# A nanobody against a bacterial DUF192 protein

How can one binder suit a surface that mixes oily side chains with charges and exposed backbone? That is the problem posed by this bacterial DUF192 domain-containing protein, where a lysine-bearing helix adjoins loops containing aromatic and polar residues.

Target: MKIRTHLKSGMKLVDMKLCGTSLQVEVASTPAEKQKGLMFRQALPENQGMLFRFNKPQQVSFWMDNTAIPLDVGFFTGDGKLREVHSLKPFDLNSVSSKRKDIQYALEVNRGWFKHHCQ

Starting nanobody: QVQLQESGGGLVQAGGSLRLSCAASGNLSRYFAAGWYRQAPGKEREFVAGIFNDGDTYYADSVKGRFTISRDNAKNTVYLQMNSLKPEDTAVYYCAVIEMNTDGAYGGYSYWGQGTQVTVSS

Predicted structure:
């Protein structure tokens, strides 16, 4: 695993493999990092994303009011298995919530990434 | 429910400067983030600049190096210093503040001002 600091965020940028594809992710672990998310970003490079880590199994919800990038979010259980994929509509006033209550990771990527790589 | 009032807009020559202010009716220190957006006629609203409560800032590529966002919690005011203005910067500028969602959802609720016109003549 190759660790780099993201230039603007200060979060760790790590390499990961998902669905046979390499991607680089910023890891949001602290409450402040998770709350900031991709807020105020104008673009997300191809095969980059943000990985949210939660301290316990839970239902998670995401709000897109302040995010302009068209995104999909994948929800994972603690064993690293992808359980749900949802589309996140930019500037949508409605939150997107996991159906499961045992989510420990969320991965935000560009819209269509999961469909293109994980089919 | 916070009320936001933008001011400082106007007509300016290309290359000039303006400072926008956004006065909040409530205690600005309670808001997680604040930002400036703009909308030109016939175009979608676009992000200009944002600032988090810890001082971290973000700028649209089109304004980097020319615009500076700041906040003064004692005065309940968010500022946008705009230098080296271009005709392309002509738009209505909107201030927003972001309150943390208390329901456990990540992200927040945005509150918007009414906007102030900036016109940059060539």
């Amino acid at each position: 695993m190759k660790i780099r600091t993201h230039l603007k965020s200060g979060m760790k940028l790590v390499d990961m493999k998902l669905c046979g594809t390499s991607l680089q992710v910023e890891v949001a672990s602290t409450p402040a990092e998770k709350q900031k998310g991709l807020m105020f970003r104008q673009a997300l490079p191809e095969n980059q994303g943000m990985l949210f880590r939660f301290n316990k199994p839970q239902q998670v919800s995401f709000w897109m009011d302040n995010t302009a990038i068209p995104l999909d979010v994948g929800f994972f259980t603690g064993d690293g298995k992808l359980r749900e994929v949802h589309s996140l509509k930019p500037f949508d006033l409605n939150s997107v919530s996991s159906k499961r209550k045992d989510i420990q990771y969320a991965l935000e990527v560009n819209r269509g990434w999961f469909k293109h790589h994980c089919q | 429910q916070v009320q936001l009032q933008e001011s400082g807009g106007g007509l300016v020559q290309a290359g000039g400067s303006l400072r926008l202010s956004c006065a909040a009716s409530g205690n600005l220190s309670r808001y997680f983030a604040a930002g400036w957006y703009r909308q030109a006629p016939g175009k979608e609203r676009e992000f200009v600049a944002g600032i988090f409560n810890d001082g971290d800032t973000y700028y649209a590529d089109s304004v980097k190096g020319r615009f500076t966002i700041s906040r003064d919690n004692a005065k309940n005011t968010v500022y946008l210093q705009m230098n080296s203005l271009k005709p392309e910067d002509t738009a209505v500028y909107y201030c927003a503040v972001i309150e943390m969602n208390t329901d456990g959802a990540y992200g927040g609720y945005s509150y918007w001002g009414q906007g102030t016109q900036v016109t940059v003549s060539s």

The structures and effects on binding are all computed, plausible guesses rather than measurements. Numbering is sequential along each chain, not an antibody scheme, and CDR1 to CDR3 are the nanobody's binding loops. Each variant is built on and compared with the best design so far, and its changes are dropped unless noted.

## G104Y and Y106N

In CDR3, G104 has no steady contact, while Y106 lies against target K34 and F54 and pairs backbones with S61 and W63. True or false: with G104Y and Y106N, the nanobody binds less well.

Prediction: False, modelled binding improves, and both changes carry forward. Y104 rests on target S61, W63 and S95. N106 hydrogen-bonds to target E108 and the backbone of K34, L38 and W63. Added packing and a compact polar anchor could both contribute.

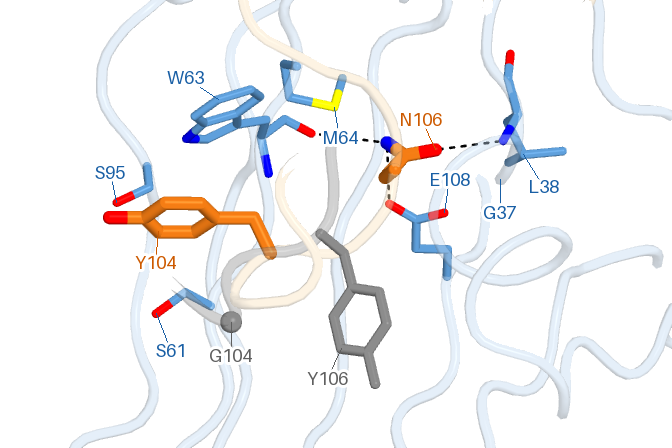
G104Y and Y106N near target L38, W63 and E108, old binder overlaid, with old side chains gray, new ones orange and target residues blue. These views use one predicted model apiece and draw its polar contacts as dashes; the text goes by what most predictions agree on, which may be fewer bonds.

## M100K

M100 in CDR3 leans on target Q35. How does M100K alter recognition?

Prediction: Recognition improves, and K100 stays. The lysine only grazes Q35, but binder E99 and G107 gain backbone hydrogen bonds to it, and T102 meets target P31. The benefit may be indirect, through a resettled loop.

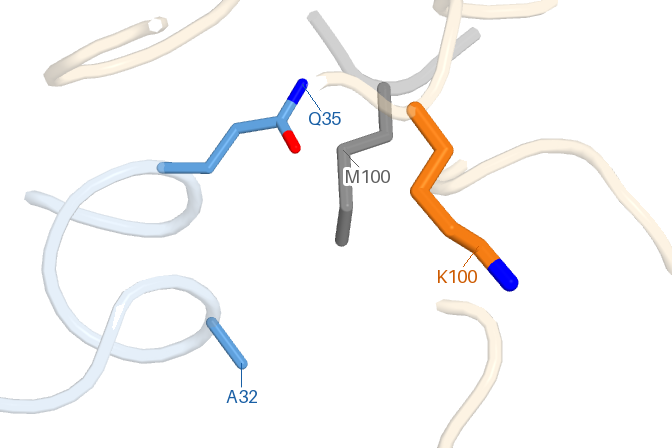
M100K beside target A32 and Q35.

## F32Y and I98V

F32 in CDR1 contacts target Q35 and K36, and I98 in CDR3 contacts M39 and N66. Do F32Y and I98V disrupt association?

Prediction: Yes, severely. Y32 adds a hydrogen bond to target A32's backbone, while the shorter V98 keeps M39 but loses N66. Lost packing or an awkward hydroxyl could be responsible.

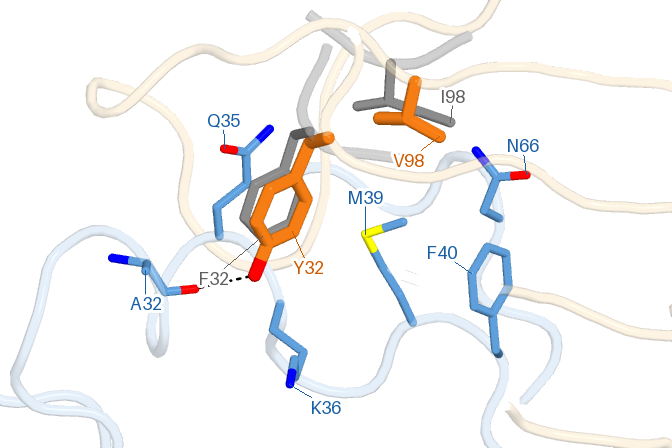
F32Y and I98V with target A32, Q35, K36, M39 and N66.

## A105D

A105 in CDR3 touches target F52 and F62 and pairs backbones with S61 and W63. Does A105D compromise binding?

Prediction: Yes, modelled binding is far worse. D105 touches target F54, but the backbone pairing disappears, and neighboring N106 loses bonds to target K34 and L38. Burying a carboxylate among aromatic rings is probably costly.

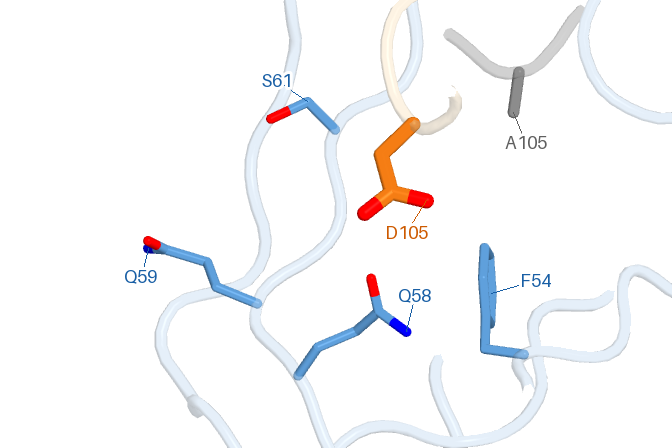
A105D near target F54, Q58 and S61, old binder overlaid.

## F32Y and Y104M

Binder F32 sits against target Q35 and K36, and Y104 against Q35 and W63. Do F32Y and Y104M help, hurt or make no difference?

Prediction: They hurt greatly. Y32 hydrogen-bonds to the backbone of target A32 and K36, and M104 touches S61 and W63 but leaves Q35. F32Y now features in two large losses, which makes it suspect, though it is never tested alone.

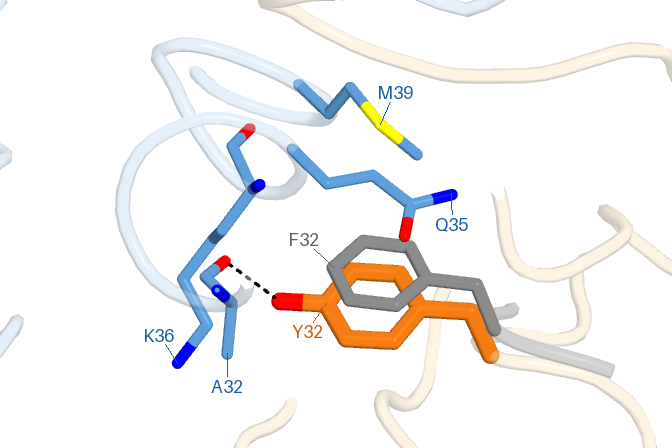
F32Y with target A32, Q35, K36 and M39.

## A34L and G107L

A34 in CDR1 just brushes target F40, and G107 in CDR3 makes backbone hydrogen bonds with Q35. True or false: A34L and G107L weaken binding.

Prediction: True, computed binding is much poorer. L34 still only brushes F40. L107 reaches target W63 but loses the backbone pairing with Q35, and binder T102 and A105 shed contacts. The added bulk may displace CDR3.

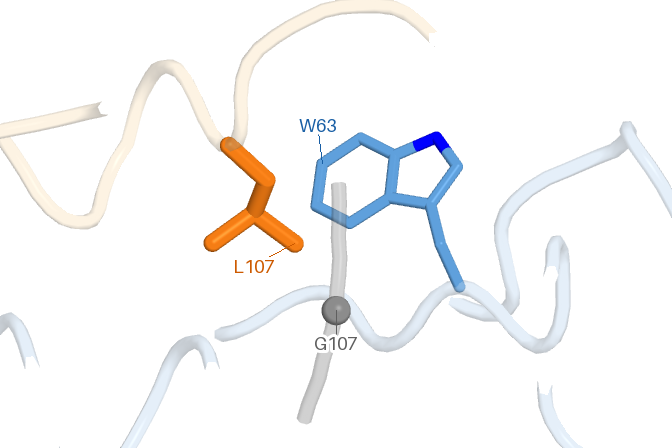
G107L beside target W63, old binder overlaid.

## F52V and N101A

The binder's F52, in CDR2, covers target K36, M39 and F40, while N101 in CDR3 bonds through its backbone to Q35. What do F52V and N101A do to recognition?

Prediction: Recognition worsens. A101 keeps the backbone bond, but V52 reaches only F40, and binder Y58 trades target K8 and R41 for K36. Valine is probably too small to replace the ring.

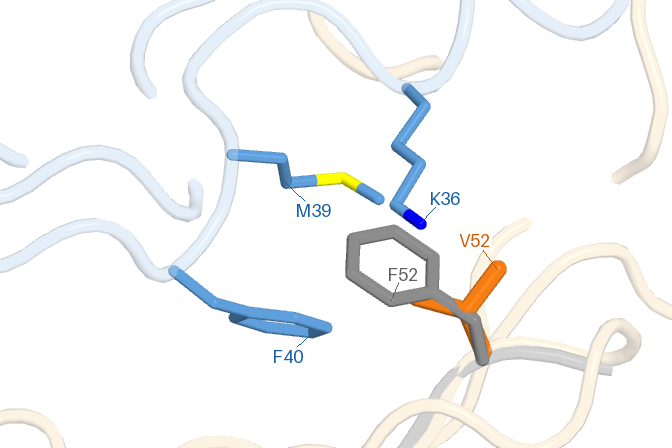
F52V with target K36, M39 and F40.

## T102F

T102 in CDR3 rests on target P31, in the helix. Is association disrupted by T102F?

Prediction: Yes, badly. F102 finds no steady contact, and binder G107 loses a hydrogen bond to target Q35. The ring seems not to fit where threonine does, leaving a greasy group without a partner.

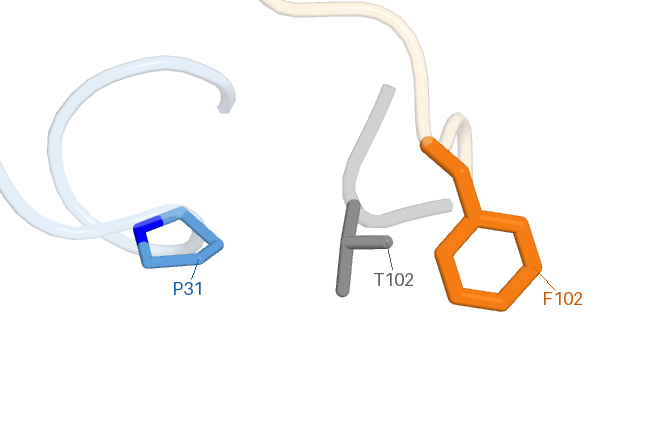
T102F near target P31.

## F52Y and G108Q

Binder F52 spans target K36, M39 and F40, and G108 in CDR3 skims Q35, W63, D65 and N66. Do F52Y and G108Q compromise binding?

Prediction: Yes, a large drop is expected. Y52 keeps the same partners and Q108 meets target W63, but hydrogen bonds from binder Y58 to R41 and from G107 to Q35 vanish. Either enlargement might shift the fit.

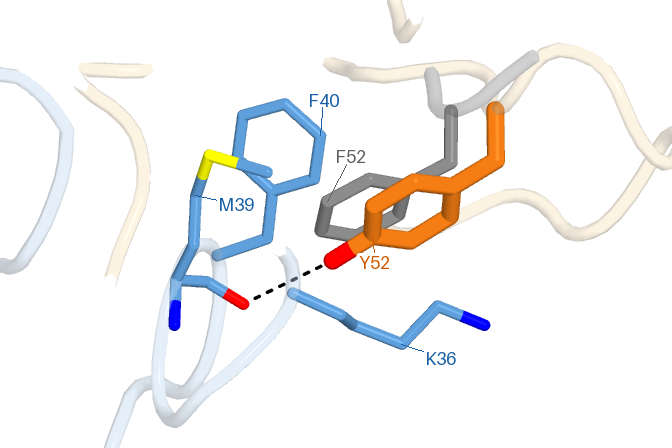
F52Y with target K36, M39 and F40.

## A33V and D56Q

A33 in CDR1 touches target F40, and D56 in CDR2 forms a salt bridge with K36. Are A33V and D56Q helpful, harmful or neutral?

Prediction: Very harmful. V33 loses F40. Q56 still hydrogen-bonds to K36 but has no charge, and binder D54 loses its salt bridge too. Weaker charge pairing and poorer packing may both matter.

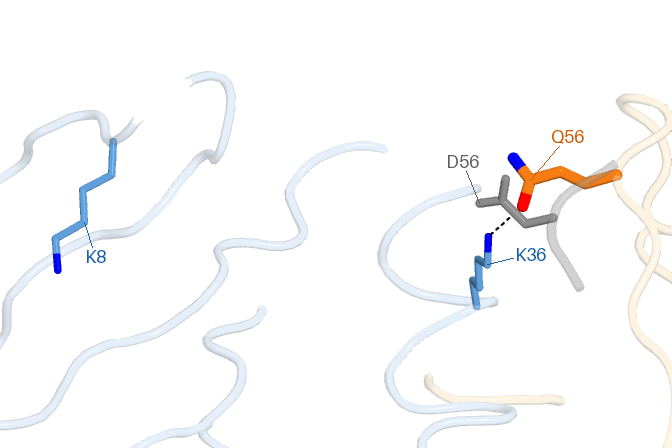
D56Q near target K8 and K36.

## F52W and N106E

Binder F52 lies on target K36, M39 and F40. N106 hydrogen-bonds to target T67, E108 and nearby backbone. True or false: with F52W and N106E, the nanobody binds less well.

Prediction: True, it is expected to bind far less well. No reliable pose emerges, so new contacts cannot be read. Glutamate might repel target E108, and tryptophan might be too large.

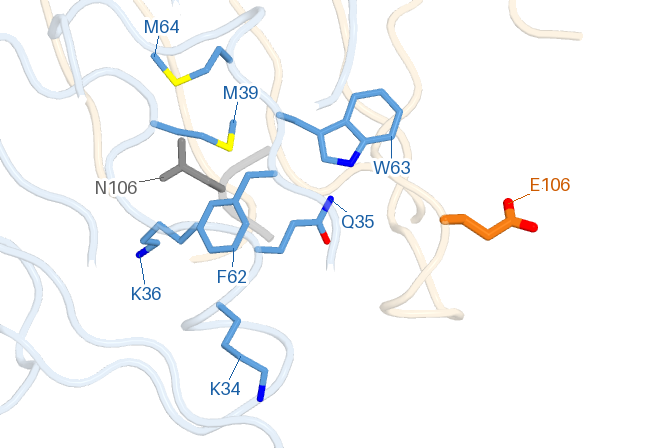
N106E overlaid on the earlier design's pose, near target K34, Q35, F62 and W63.

## T102I and G108A

Binder T102 contacts target P31, and G108 lightly touches Q35, W63, D65 and N66. How do T102I and G108A affect recognition?

Prediction: Recognition worsens. I102 retains P31, and A108 keeps the faint contacts except with N66. Such small differences do not explain the decline.

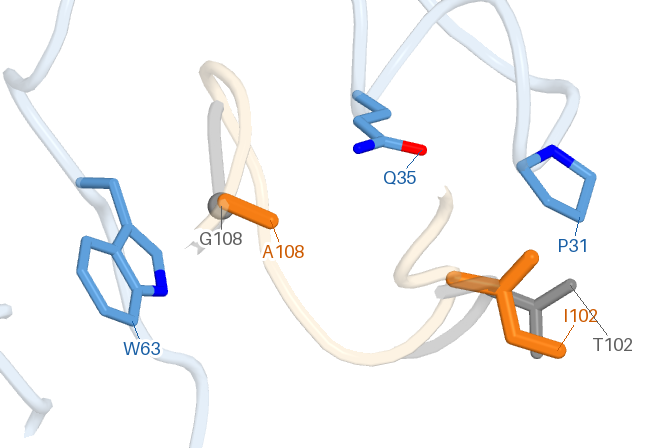
T102I and G108A with target P31, Q35 and W63.

## I51L and I98L

I51 in CDR2 grazes target F40, while binder I98 sits against M39 and N66. Do I51L and I98L disrupt association?

Prediction: Yes, greatly. L51 has no steady contact, and L98 gives up both partners, merely brushing target Q35. Leucine is as large as isoleucine but branches differently, so shape probably matters.

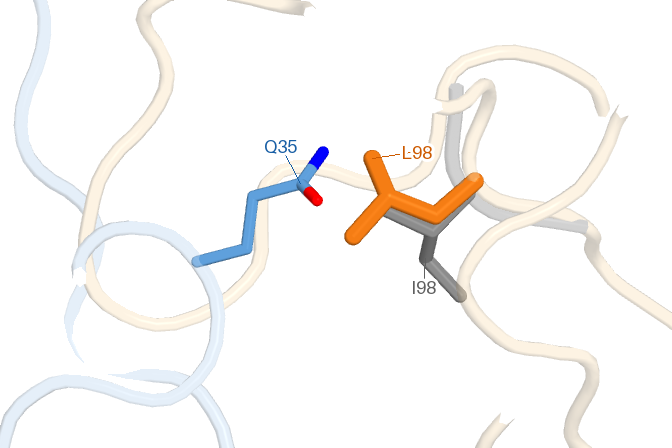
I98L near target Q35, old binder overlaid.

## A105F and Y109A

Binder A105 touches target F52 and F62 and pairs backbones with S61 and W63, while Y109 in CDR3 leans on W63. Do A105F and Y109A compromise binding?

Prediction: No, modelled binding improves, and both changes are kept. F105 preserves the pairing and nestles against target K34, F54, V60 and F62, while A109 still touches W63. Filling a hydrophobic pocket would fit the earlier result with aspartate, although Y109A may contribute.

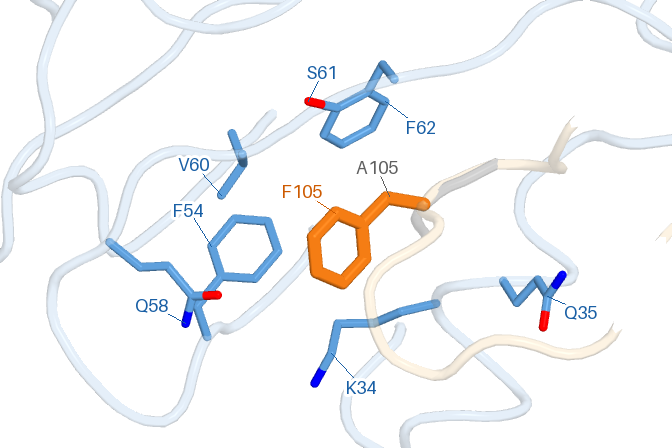
A105F among target K34, F54, V60 and F62.

## F32L and N106Y

Binder F32 contacts target A32, Q35, K36 and M39. N106 hydrogen-bonds to target T67, E108 and the backbone of K34, L38 and W63. Do F32L and N106Y help, hurt or make no difference?

Prediction: They hurt considerably. L32 loses A32 and K36. Y106 packs widely, including on target G37, F52 and F62, but keeps only the hydrogen bond to L38. Extra packing apparently cannot offset the combined losses.

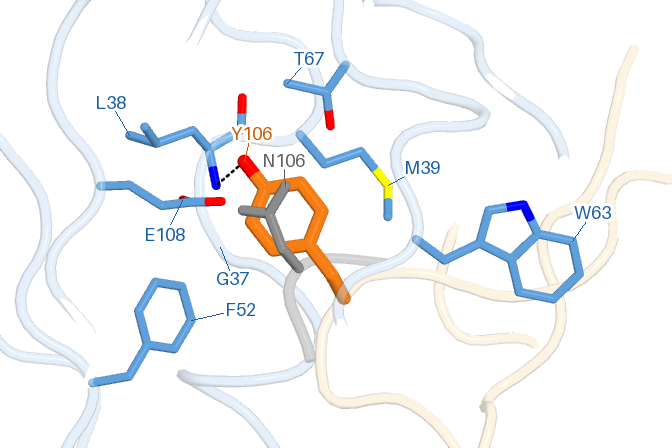
N106Y among target G37, L38, F52, T67 and E108.

## The resulting design

The best design overall carries M100K, G104Y, A105F, Y106N and Y109A, all in CDR3. It is predicted to bind far better than the starting nanobody, with a confidently modelled interface.

Final sequence: QVQLQESGGGLVQAGGSLRLSCAASGNLSRYFAAGWYRQAPGKEREFVAGIFNDGDTYYADSVKGRFTISRDNAKNTVYLQMNSLKPEDTAVYYCAVIEKNTDYFNGGASYWGQGTQVTVSS

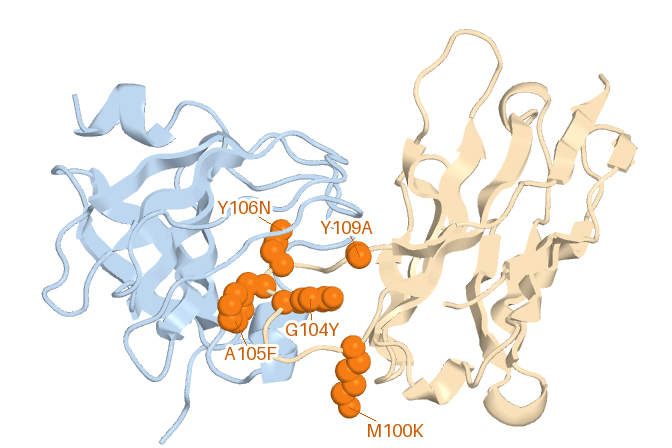
The final complex, target pale blue and binder pale orange, with changed side chains as orange spheres.

## What does this target want?

The predictions favor a CDR3 that combines hydrophobic packing with backbone pairing. Binder position 105 suits a phenylalanine against target F54, V60 and F62, and 106 a small, neutral hydrogen-bonder reaching target T67, E108 and exposed backbone. Binder Y104 lies on target Q35 and W63, T102 suits P31, and lysine is preferred to methionine at 100.

Elsewhere, they favor keeping binder F32, F52 and I98 around target M39, binder A33, F47 and Y58 on target F40, and the acidic D54 and D56 beside target K36.

The clearest things to avoid are aspartate at binder position 105 and phenylalanine at 102. Replacing the glycines at 107 and 108, or altering 32, 52, 98 or N106, also accompanies poorer predictions, though those changes come in pairs and the blame remains uncertain.